Designing an antibody against an archaeal PRC-barrel protein

The surface this antibody covers on the PRC-barrel domain-containing protein from a Euryarchaeota archaeon is mostly loops, with tryptophan, prolines and aliphatic side chains lying among acidic residues.

Target: MPPITFSKDLLGRNVLDAASDVLGTLENIELDISTGHILSLCVKAAPDIDVEALPWPTGASGVVLVPLEAVEKVTSAIHLNV

Starting antibody Fv: VH: QVQLVQSGAEVKKPGSSVKVSCKASGGTFSRFVISWVRQAPGQGLEWMGWILPSKGVTNYAQKFQGRVIITADESSNTAYMELNSLKSEDTAVYYCAKPENSSGRSLLLALGKPLAIWGQGTMVTVSS VL: DIVLTQTPLSLPVSLGDQASISCRSSQSDLYYDPSKQLHWYLQKPGQSPKLLIYKASNRASGVPDRFSGSGSGTDFTLKISRVEAEDLGVYFCSQYNPLYEITFGAGTKLELK

Structure prediction before any mutation:
Amino acid sequence: MPPITFSKDLLGRNVLDAASDVLGTLENIELDISTGHILSLCVKAAPDIDVEALPWPTGASGVVLVPLEAVEKVTSAIHLNV
Amino acid sequence: QVQLVQSGAEVKKPGSSVKVSCKASGGTFSRFVISWVRQAPGQGLEWMGWILPSKGVTNYAQKFQGRVIITADESSNTAYMELNSLKSEDTAVYYCAKPENSSGRSLLLALGKPLAIWGQGTMVTVSS
Amino acid sequence: DIVLTQTPLSLPVSLGDQASISCRSSQSDLYYDPSKQLHWYLQKPGQSPKLLIYKASNRASGVPDRFSGSGSGTDFTLKISRVEAEDLGVYFCSQYNPLYEITFGAGTKLELK
Repeated sequence: MPPITFSKDLLGRNVLDAASDVLGTLENIELDISTGHILSLCVKAAPDIDVEALPWPTGASGVVLVPLEAVEKVTSAIHLNV
Repeated sequence: QVQLVQSGAEVKKPGSSVKVSCKASGGTFSRFVISWVRQAPGQGLEWMGWILPSKGVTNYAQKFQGRVIITADESSNTAYMELNSLKSEDTAVYYCAKPENSSGRSLLLALGKPLAIWGQGTMVTVSS
Repeated sequence: DIVLTQTPLSLPVSLGDQASISCRSSQSDLYYDPSKQLHWYLQKPGQSPKLLIYKASNRASGVPDRFSGSGSGTDFTLKISRVEAEDLGVYFCSQYNPLYEITFGAGTKLELK
């Protein structure tokens, strides 16, 4: 994995929790337009995940906004530290 | 129902370490998150960290980072909390606690549940 | 880094009184809903804490209906409609942050006058 990548190359990757179970797939990235800082990952949750049971904000239809601080590493998948 | 049974009281000297055990019985150890919480005499509850025993994944409170080691032995259904470099202010009752069992696939769904099942507590006294 | 502020720290009551305990979360981010992870525990003297209310308003199994939880945003309340002797002890609120770290309030001691 290169140390730098484009956000387009991350879209569609699986997002895995700390137990390596699939939370969902990356749909988009949320930025603070005033600072340019990435705030969260927009994750389309897997069908069996109740997004209302998660502590993170929800977006449209089955999307959860995963805070960037929850990301541990990025490989062929996005790995969370929780 | 799953019960959490902890090891007995300990008296320790400053600078030493303590390792408290927490054995789960009455159920399987799979997908259980175990939290450790302490309570100094006359004080409130203080979360120390949690472990997912099946994967060995841990999360430690910032205050204890570098001094606490939480481990688990899945074959014996036992979790352990080791606290190093003990000081008198570490005198407390140490609890293990967990959510109710979940049939869900996701760690995140298990972590978000309240601590429904508590061990009996282990008194650790640090004195010279 | 959430702080849960409980008031009062000590609540003297007579049996049969109504009691009200407050918990305020420092998590002011409008995008997070603390009530999803806001729980209440009762610790009776000499015992381990026991879950009383989960997700701000849901009674745990076996909890009498004289206990009720309410609140939204950052402000949460536990009410006991008629205090009984078995209700005496220390009440703690708790919350998970967005990284699943747990914070407890300092506790409210419900005690006889």

All structures and outcomes here come from computational prediction, not laboratory measurement. H: and L: mark the antibody's heavy and light chains, and unprefixed residues belong to the target. Numbering is sequential along each chain. Each round mutates the template, the best design so far.

1. Problem: H:Arg31 in CDR-H1 forms a salt bridge with Asp21. What does H:R31K do? Solution: Predicted binding is about the same, and the template stays. Lysine makes no steady contact, suggesting that this bridge is dispensable.

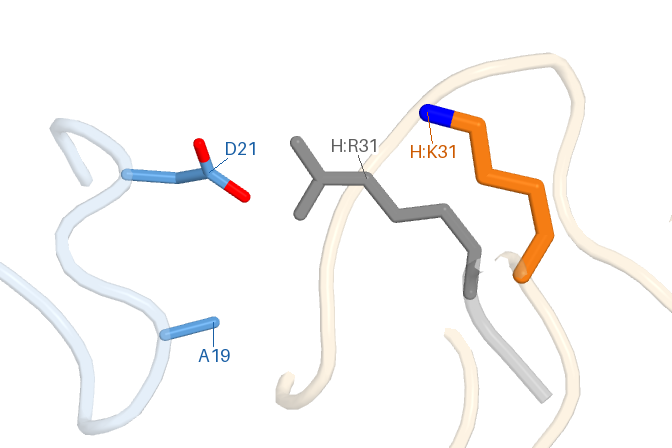
H:R31K near Ala19 and Asp21, with the old side chain gray, the new one orange and target residues blue. These views use one predicted model apiece and draw its polar contacts as dashes; only those that persist from model to model count as bonds in the text.

2. Problem: H:Lys55 in CDR-H2 rests against Ala19, and the backbone of L:Pro98 in CDR-L3 hydrogen-bonds to Trp56. How does H:K55W/L:P98I fare? Solution: It is predicted to bind worse and is dropped. The antibody cannot be placed reliably, so neither mutation can be singled out.

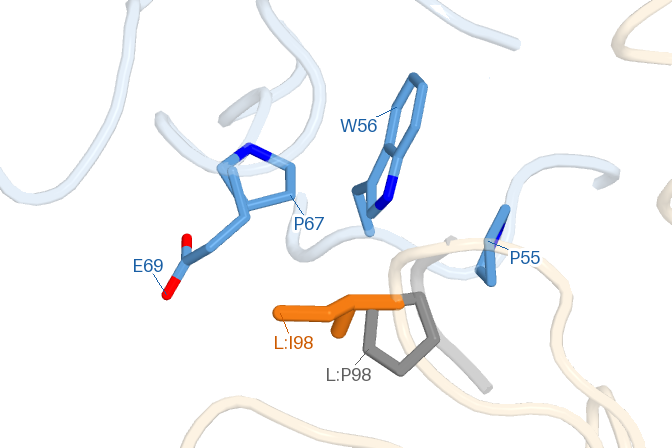
L:P98I with Pro55, Trp56, Pro67 and Glu69.

3. Problem: H:Val57 in CDR-H2 touches Ala18. What follows from H:V57Q? Solution: Predicted binding is weaker, so valine stays. The pose is uncertain, but a longer, polar side chain may suit this small nonpolar contact poorly.

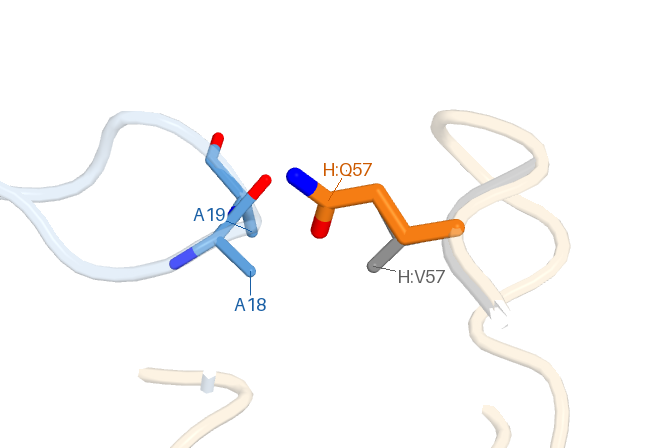
H:V57Q laid onto the template's pose, near Ala18 and Ala19.

4. Problem: H:Arg105 in CDR-H3 forms a salt bridge with Asp48, and L:Tyr32 in CDR-L1 lies against Pro57. What about H:R105H/L:Y32I? Solution: Predicted binding hardly changes, and the template stands. Histidine grazes Asp21, Asp48 and Ile49, while isoleucine has no steady partner. H:Ser106 also loses Asp17 and L:Gln37 loses Pro55, so the contacts do not explain the tolerance.

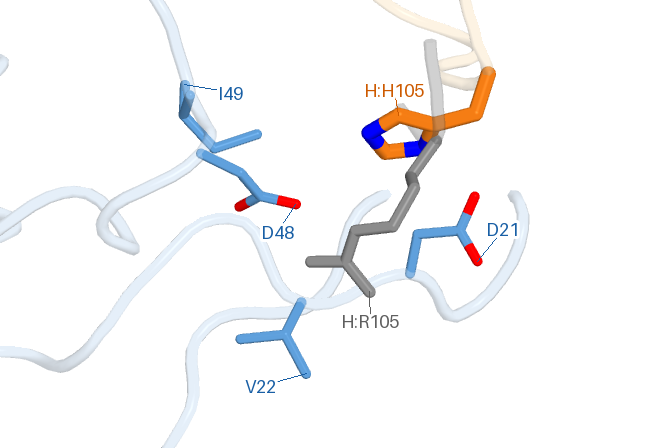
H:R105H with Asp21, Asp48 and Ile49.

5. Problem: L:Tyr31 in CDR-L1 brushes Pro57, while L:Tyr100 in CDR-L3 packs against Pro55, Trp56 and Val82. What does L:Y31R/L:Y100R do? Solution: Predicted binding is similar, and the pair is not kept. L:Arg31 meets Pro67 and forms a salt bridge with Glu69, while L:Arg100 touches Asn81 and Val82. The new bridge may offset the lost aromatic packing.

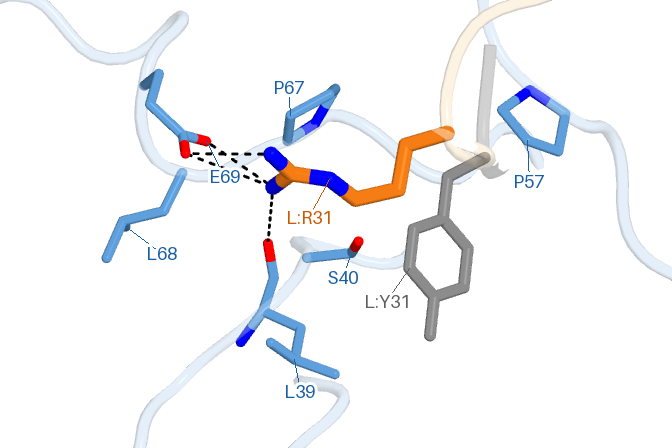
L:Y31R near Pro57, Pro67 and Glu69, with the old binder laid onto the new pose.

6. Problem: L:Lys36 in CDR-L1 hydrogen-bonds to the Leu54 backbone, and L:Tyr100 covers Pro55, Trp56 and Val82. How does L:K36H/L:Y100K compare? Solution: The modelled interface deteriorates, and the template is retained. No dependable pose emerges. Histidine's shorter reach or the missing tyrosine ring could be responsible.

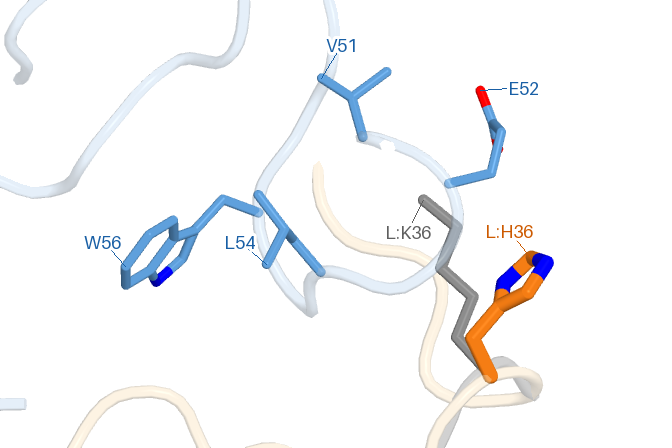
L:K36H laid onto the template's pose, near Glu52, Leu54 and Trp56.

7. Problem: H:Leu108 in CDR-H3 sits among Asp17, Leu23, Trp56 and Val82. What happens with H:L108K? Solution: It is predicted to bind far more weakly and is discarded. Its placement is unclear, but burying a charge in this largely hydrophobic pocket is probably costly, even with Asp17 nearby.

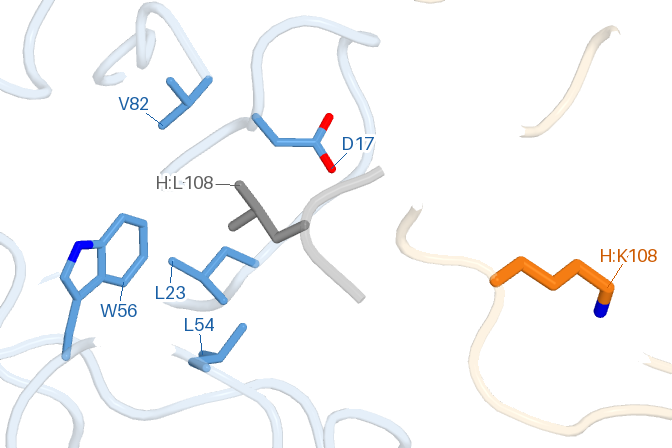
H:L108K laid onto the template's pose, among Asp17, Leu23, Trp56 and Val82.

8. Problem: H:Arg31 pairs with Asp21 in the template. What does H:R31H do? Solution: It is predicted to weaken binding, so arginine stays. There is no trustworthy pose to show why. Lysine gave up the same bridge without penalty, so that loss alone seems insufficient.

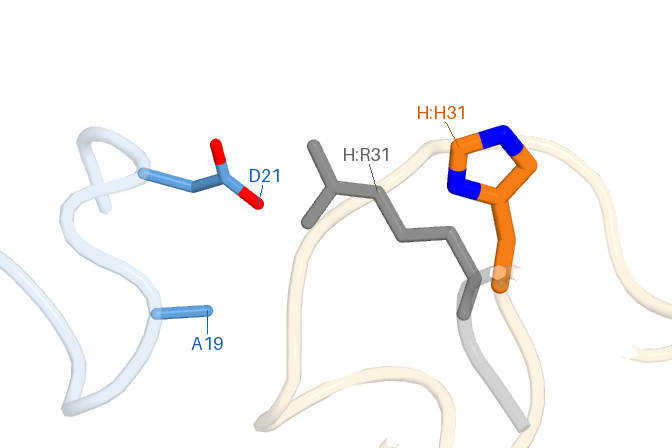
H:R31H with Ala19 and Asp21.

9. Problem: In CDR-L3, L:Tyr96 has no steady target contact, and the L:Pro98 backbone bonds to Trp56. How does L:Y96L/L:P98F fare? Solution: It is predicted to bind better and becomes the template. L:Leu96 packs against Pro55, as L:Tyr32 now does too. L:Phe98 keeps the backbone bond and lies against Trp56 and Pro57. Fuller nonpolar coverage of this ring-rich loop probably helps, though the mutations' shares cannot be separated.

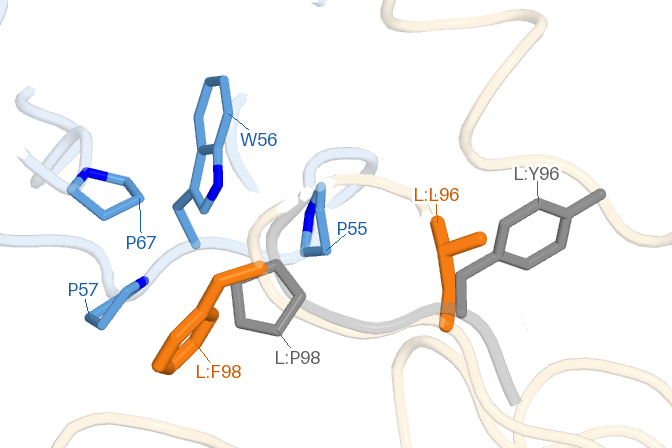
L:Y96L/L:P98F with Pro55, Trp56, Pro57 and Pro67.

10. Problem: H:Leu109 in CDR-H3 skims Ile49, Asp50, Ala53 and Leu54, while L:Leu99 in CDR-L3 rests on Glu69 and Ala70. What about H:L109Y/L:L99Y? Solution: Predicted binding is much weaker, and both leucines stay. The complex cannot be modelled confidently, but one or both sites may lack room for tyrosine.

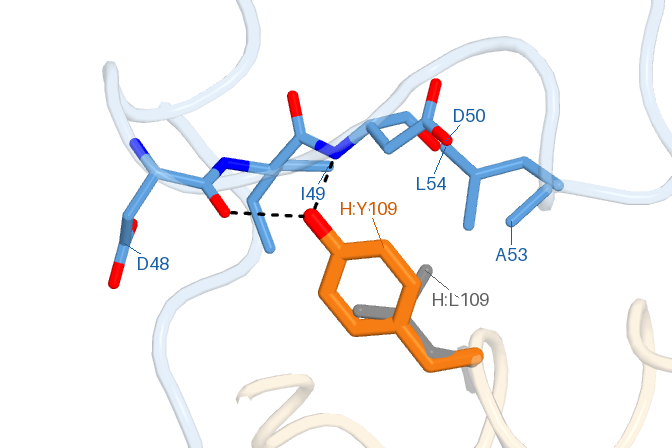
H:L109Y with Ile49, Asp50, Ala53 and Leu54.

11. Problem: H:Trp50 in CDR-H2 touches Val82, and H:Leu108 contacts Asp17, Leu23, Trp56 and Val82. What follows from H:W50F/H:L108F? Solution: The pair is predicted to bind far worse and is dropped. Without a reliable pose, a crowded pocket at H:108 and lost packing at H:50 both remain plausible.

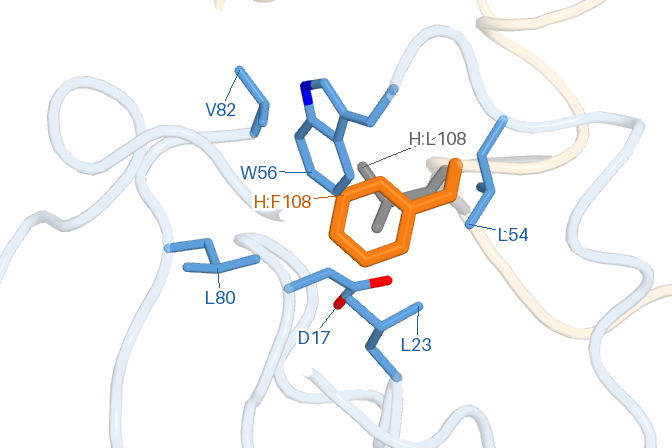
H:L108F with Asp17, Leu23, Trp56 and Val82.

12. Problem: L:Tyr100 packs against Pro55, Trp56 and Val82. What does removing its hydroxyl with L:Y100F do? Solution: The modelled interface improves, giving a new template. The ring keeps the same partners. H:Leu108 gains Leu54 and L:Tyr32 gains Trp56 and Pro57, while H:Leu107 loses its backbone bond to Asp17 and L:Tyr31 leaves Pro57. These nonpolar surroundings may favor a ring with no hydroxyl to bury.

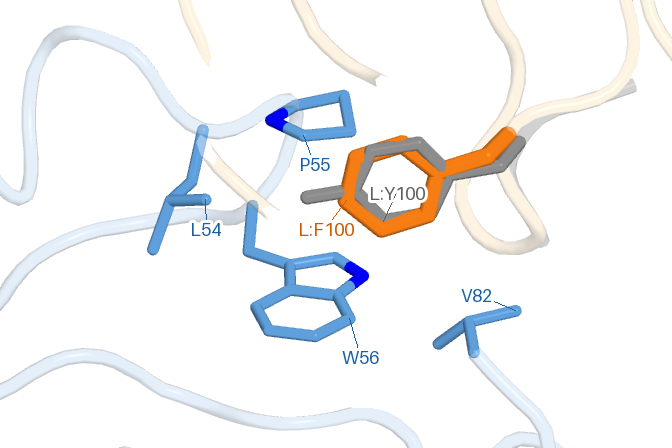
L:Y100F with Leu54, Pro55, Trp56 and Val82.

13. Problem: L:Lys36 now forms a salt bridge with Glu52 and bonds to the Leu54 and Trp56 backbones. L:Phe98 contacts Pro55, Trp56, Pro57 and Pro67. How does L:K36L/L:F98W compare? Solution: It is predicted to bind much more weakly and is set aside. Leucine merely touches Glu52, while tryptophan keeps the backbone bond to Trp56 but loses Pro55. Removing lysine's polar bonds is a likely cause, although the larger ring may contribute.

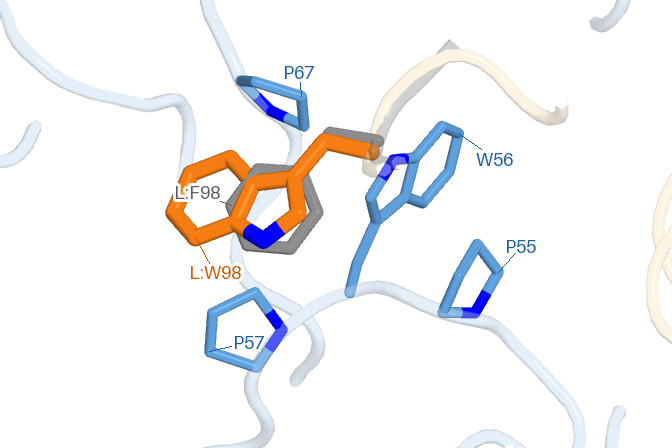
L:F98W with Pro55, Trp56, Pro57 and Pro67.

14. Problem: In CDR-H3, H:Gly104 has no steady partner, and H:Leu109 lies against Ile49 and Leu54. What happens with H:G104K/H:L109N? Solution: Predicted binding is stronger, and both mutations enter the template. Asparagine packs against Asp50 and hydrogen-bonds to its backbone, while lysine only grazes Asp48 and Asp50. Among other shifts, H:Lys55 bonds to the Ala19 backbone and pairs with Asp21, while H:Ser106 loses its bond to Asp17. New polar bonds and positive charge near an acidic loop may both help.

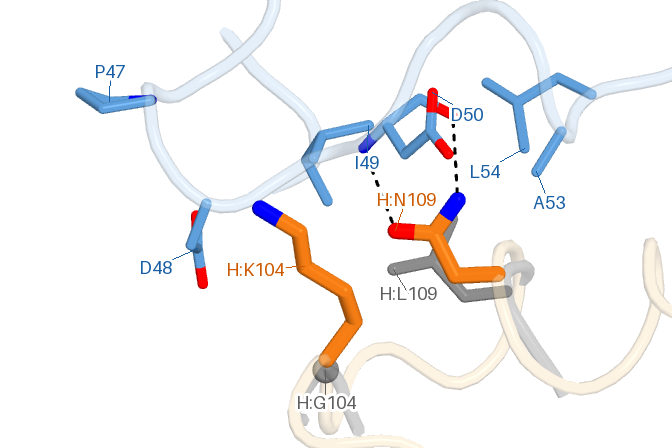
H:G104K/H:L109N with Asp48, Ile49, Asp50 and Leu54.

15. Problem: H:Leu107 in CDR-H3 lies along Asp17, Ala18 and Ala19, and L:Phe100 covers Leu54, Pro55, Trp56 and Val82. What does H:L107Y/L:F100K do? Solution: The modelled interface deteriorates sharply, so the template stands. Tyrosine trades Ala18 for Val82, bonding to its backbone, and lysine retains only Val82. H:Leu108 loses Leu23 and Trp56. Lost hydrophobic packing probably outweighs the polar contacts gained, including a bridge from H:Arg105 to Asp48.

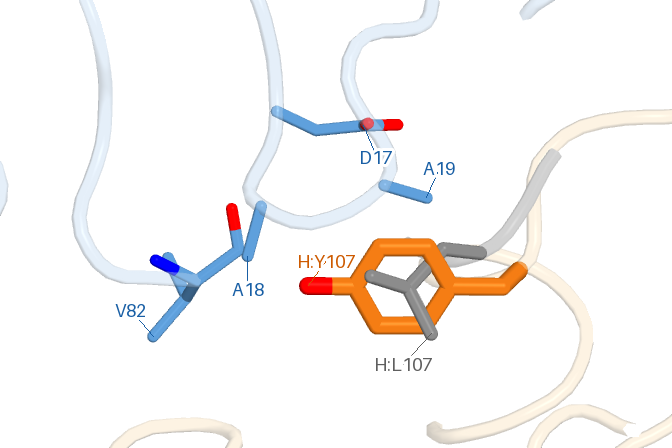
H:L107Y with Asp17, Ala18, Ala19 and Val82.

16. Problem: L:Leu96 rests against Pro55. How does L:L96H fare? Solution: It is predicted to weaken binding greatly, so leucine stays. Histidine finds no steady contact, L:Phe98 loses Pro55 while gaining Glu69, and L:Gln37 loses its bond to Ala53. Tyrosine here also lacked a steady contact, suggesting that Pro55 suits an aliphatic partner at this position better than a polar ring.

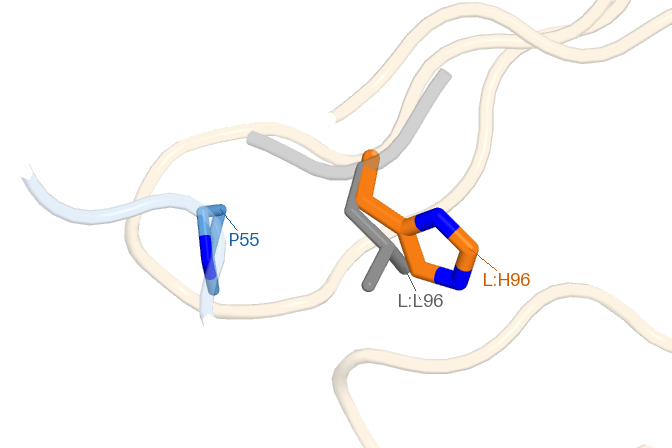
L:L96H with Pro55.

17. Problem: H:Val57 touches Ala18, and H:Leu108 sits among Asp17, Leu23, Trp56 and Val82. What about H:V57F/H:L108Y? Solution: It is predicted to bind far worse and is not kept. Both rings retain the old partners, and tyrosine adds Leu54 and a bond to the Val82 backbone, so their own contacts do not explain the result. Extra bulk may displace neighbors, since H:Lys55 loses its Ala19 bond, H:Leu107 loses Ala18 and L:Leu99 loses Glu69.

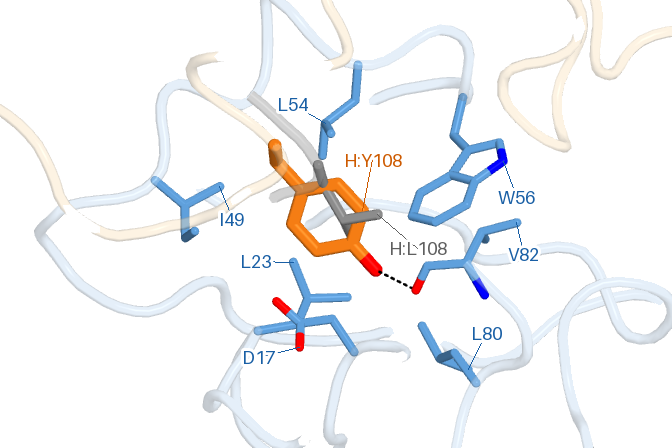
H:L108Y with Asp17, Leu23, Leu54, Trp56 and Val82.

The best design is the template from round 14, carrying H:G104K/H:L109N/L:Y96L/L:P98F/L:Y100F. It is predicted to bind far more tightly than the starting antibody, with a confidently modelled interface.

Final design: VH: QVQLVQSGAEVKKPGSSVKVSCKASGGTFSRFVISWVRQAPGQGLEWMGWILPSKGVTNYAQKFQGRVIITADESSNTAYMELNSLKSEDTAVYYCAKPENSSKRSLLNALGKPLAIWGQGTMVTVSS VL: DIVLTQTPLSLPVSLGDQASISCRSSQSDLYYDPSKQLHWYLQKPGQSPKLLIYKASNRASGVPDRFSGSGSGTDFTLKISRVEAEDLGVYFCSQLNFLFEITFGAGTKLELK

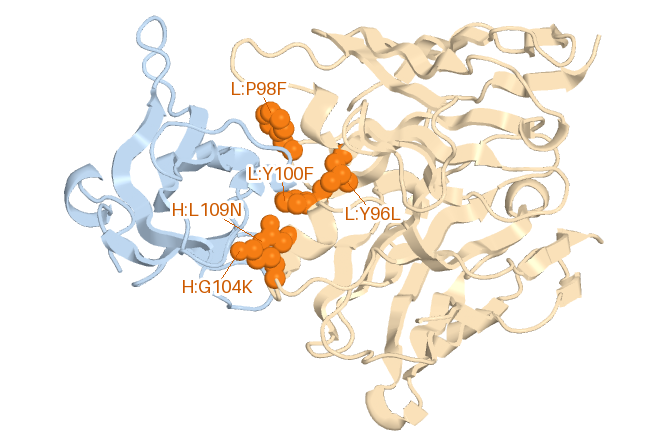
The final complex, with the target pale blue, the binder pale orange and mutated side chains as orange spheres.

The predictions favor nonpolar coverage of Pro55, Trp56 and their neighbors, with leucine at L:96 and phenylalanine at L:98 and L:100. They also favor keeping H:Leu108 against Leu23, Trp56 and Val82, with aliphatic residues at H:57, H:107 and L:99. Polar partners surround this core: L:Lys36 at Glu52, H:Lys55 at Asp21 and H:Asn109 at the Asp50 backbone. The starting salt bridges from H:31 and H:105 appear less important.

The modelled results argue against lysine at H:108, glutamine at H:57 and histidine at L:96 or H:31. On the less direct evidence of paired mutations, they also discourage aromatic rings at H:108, lysine at L:100 and replacing L:Lys36.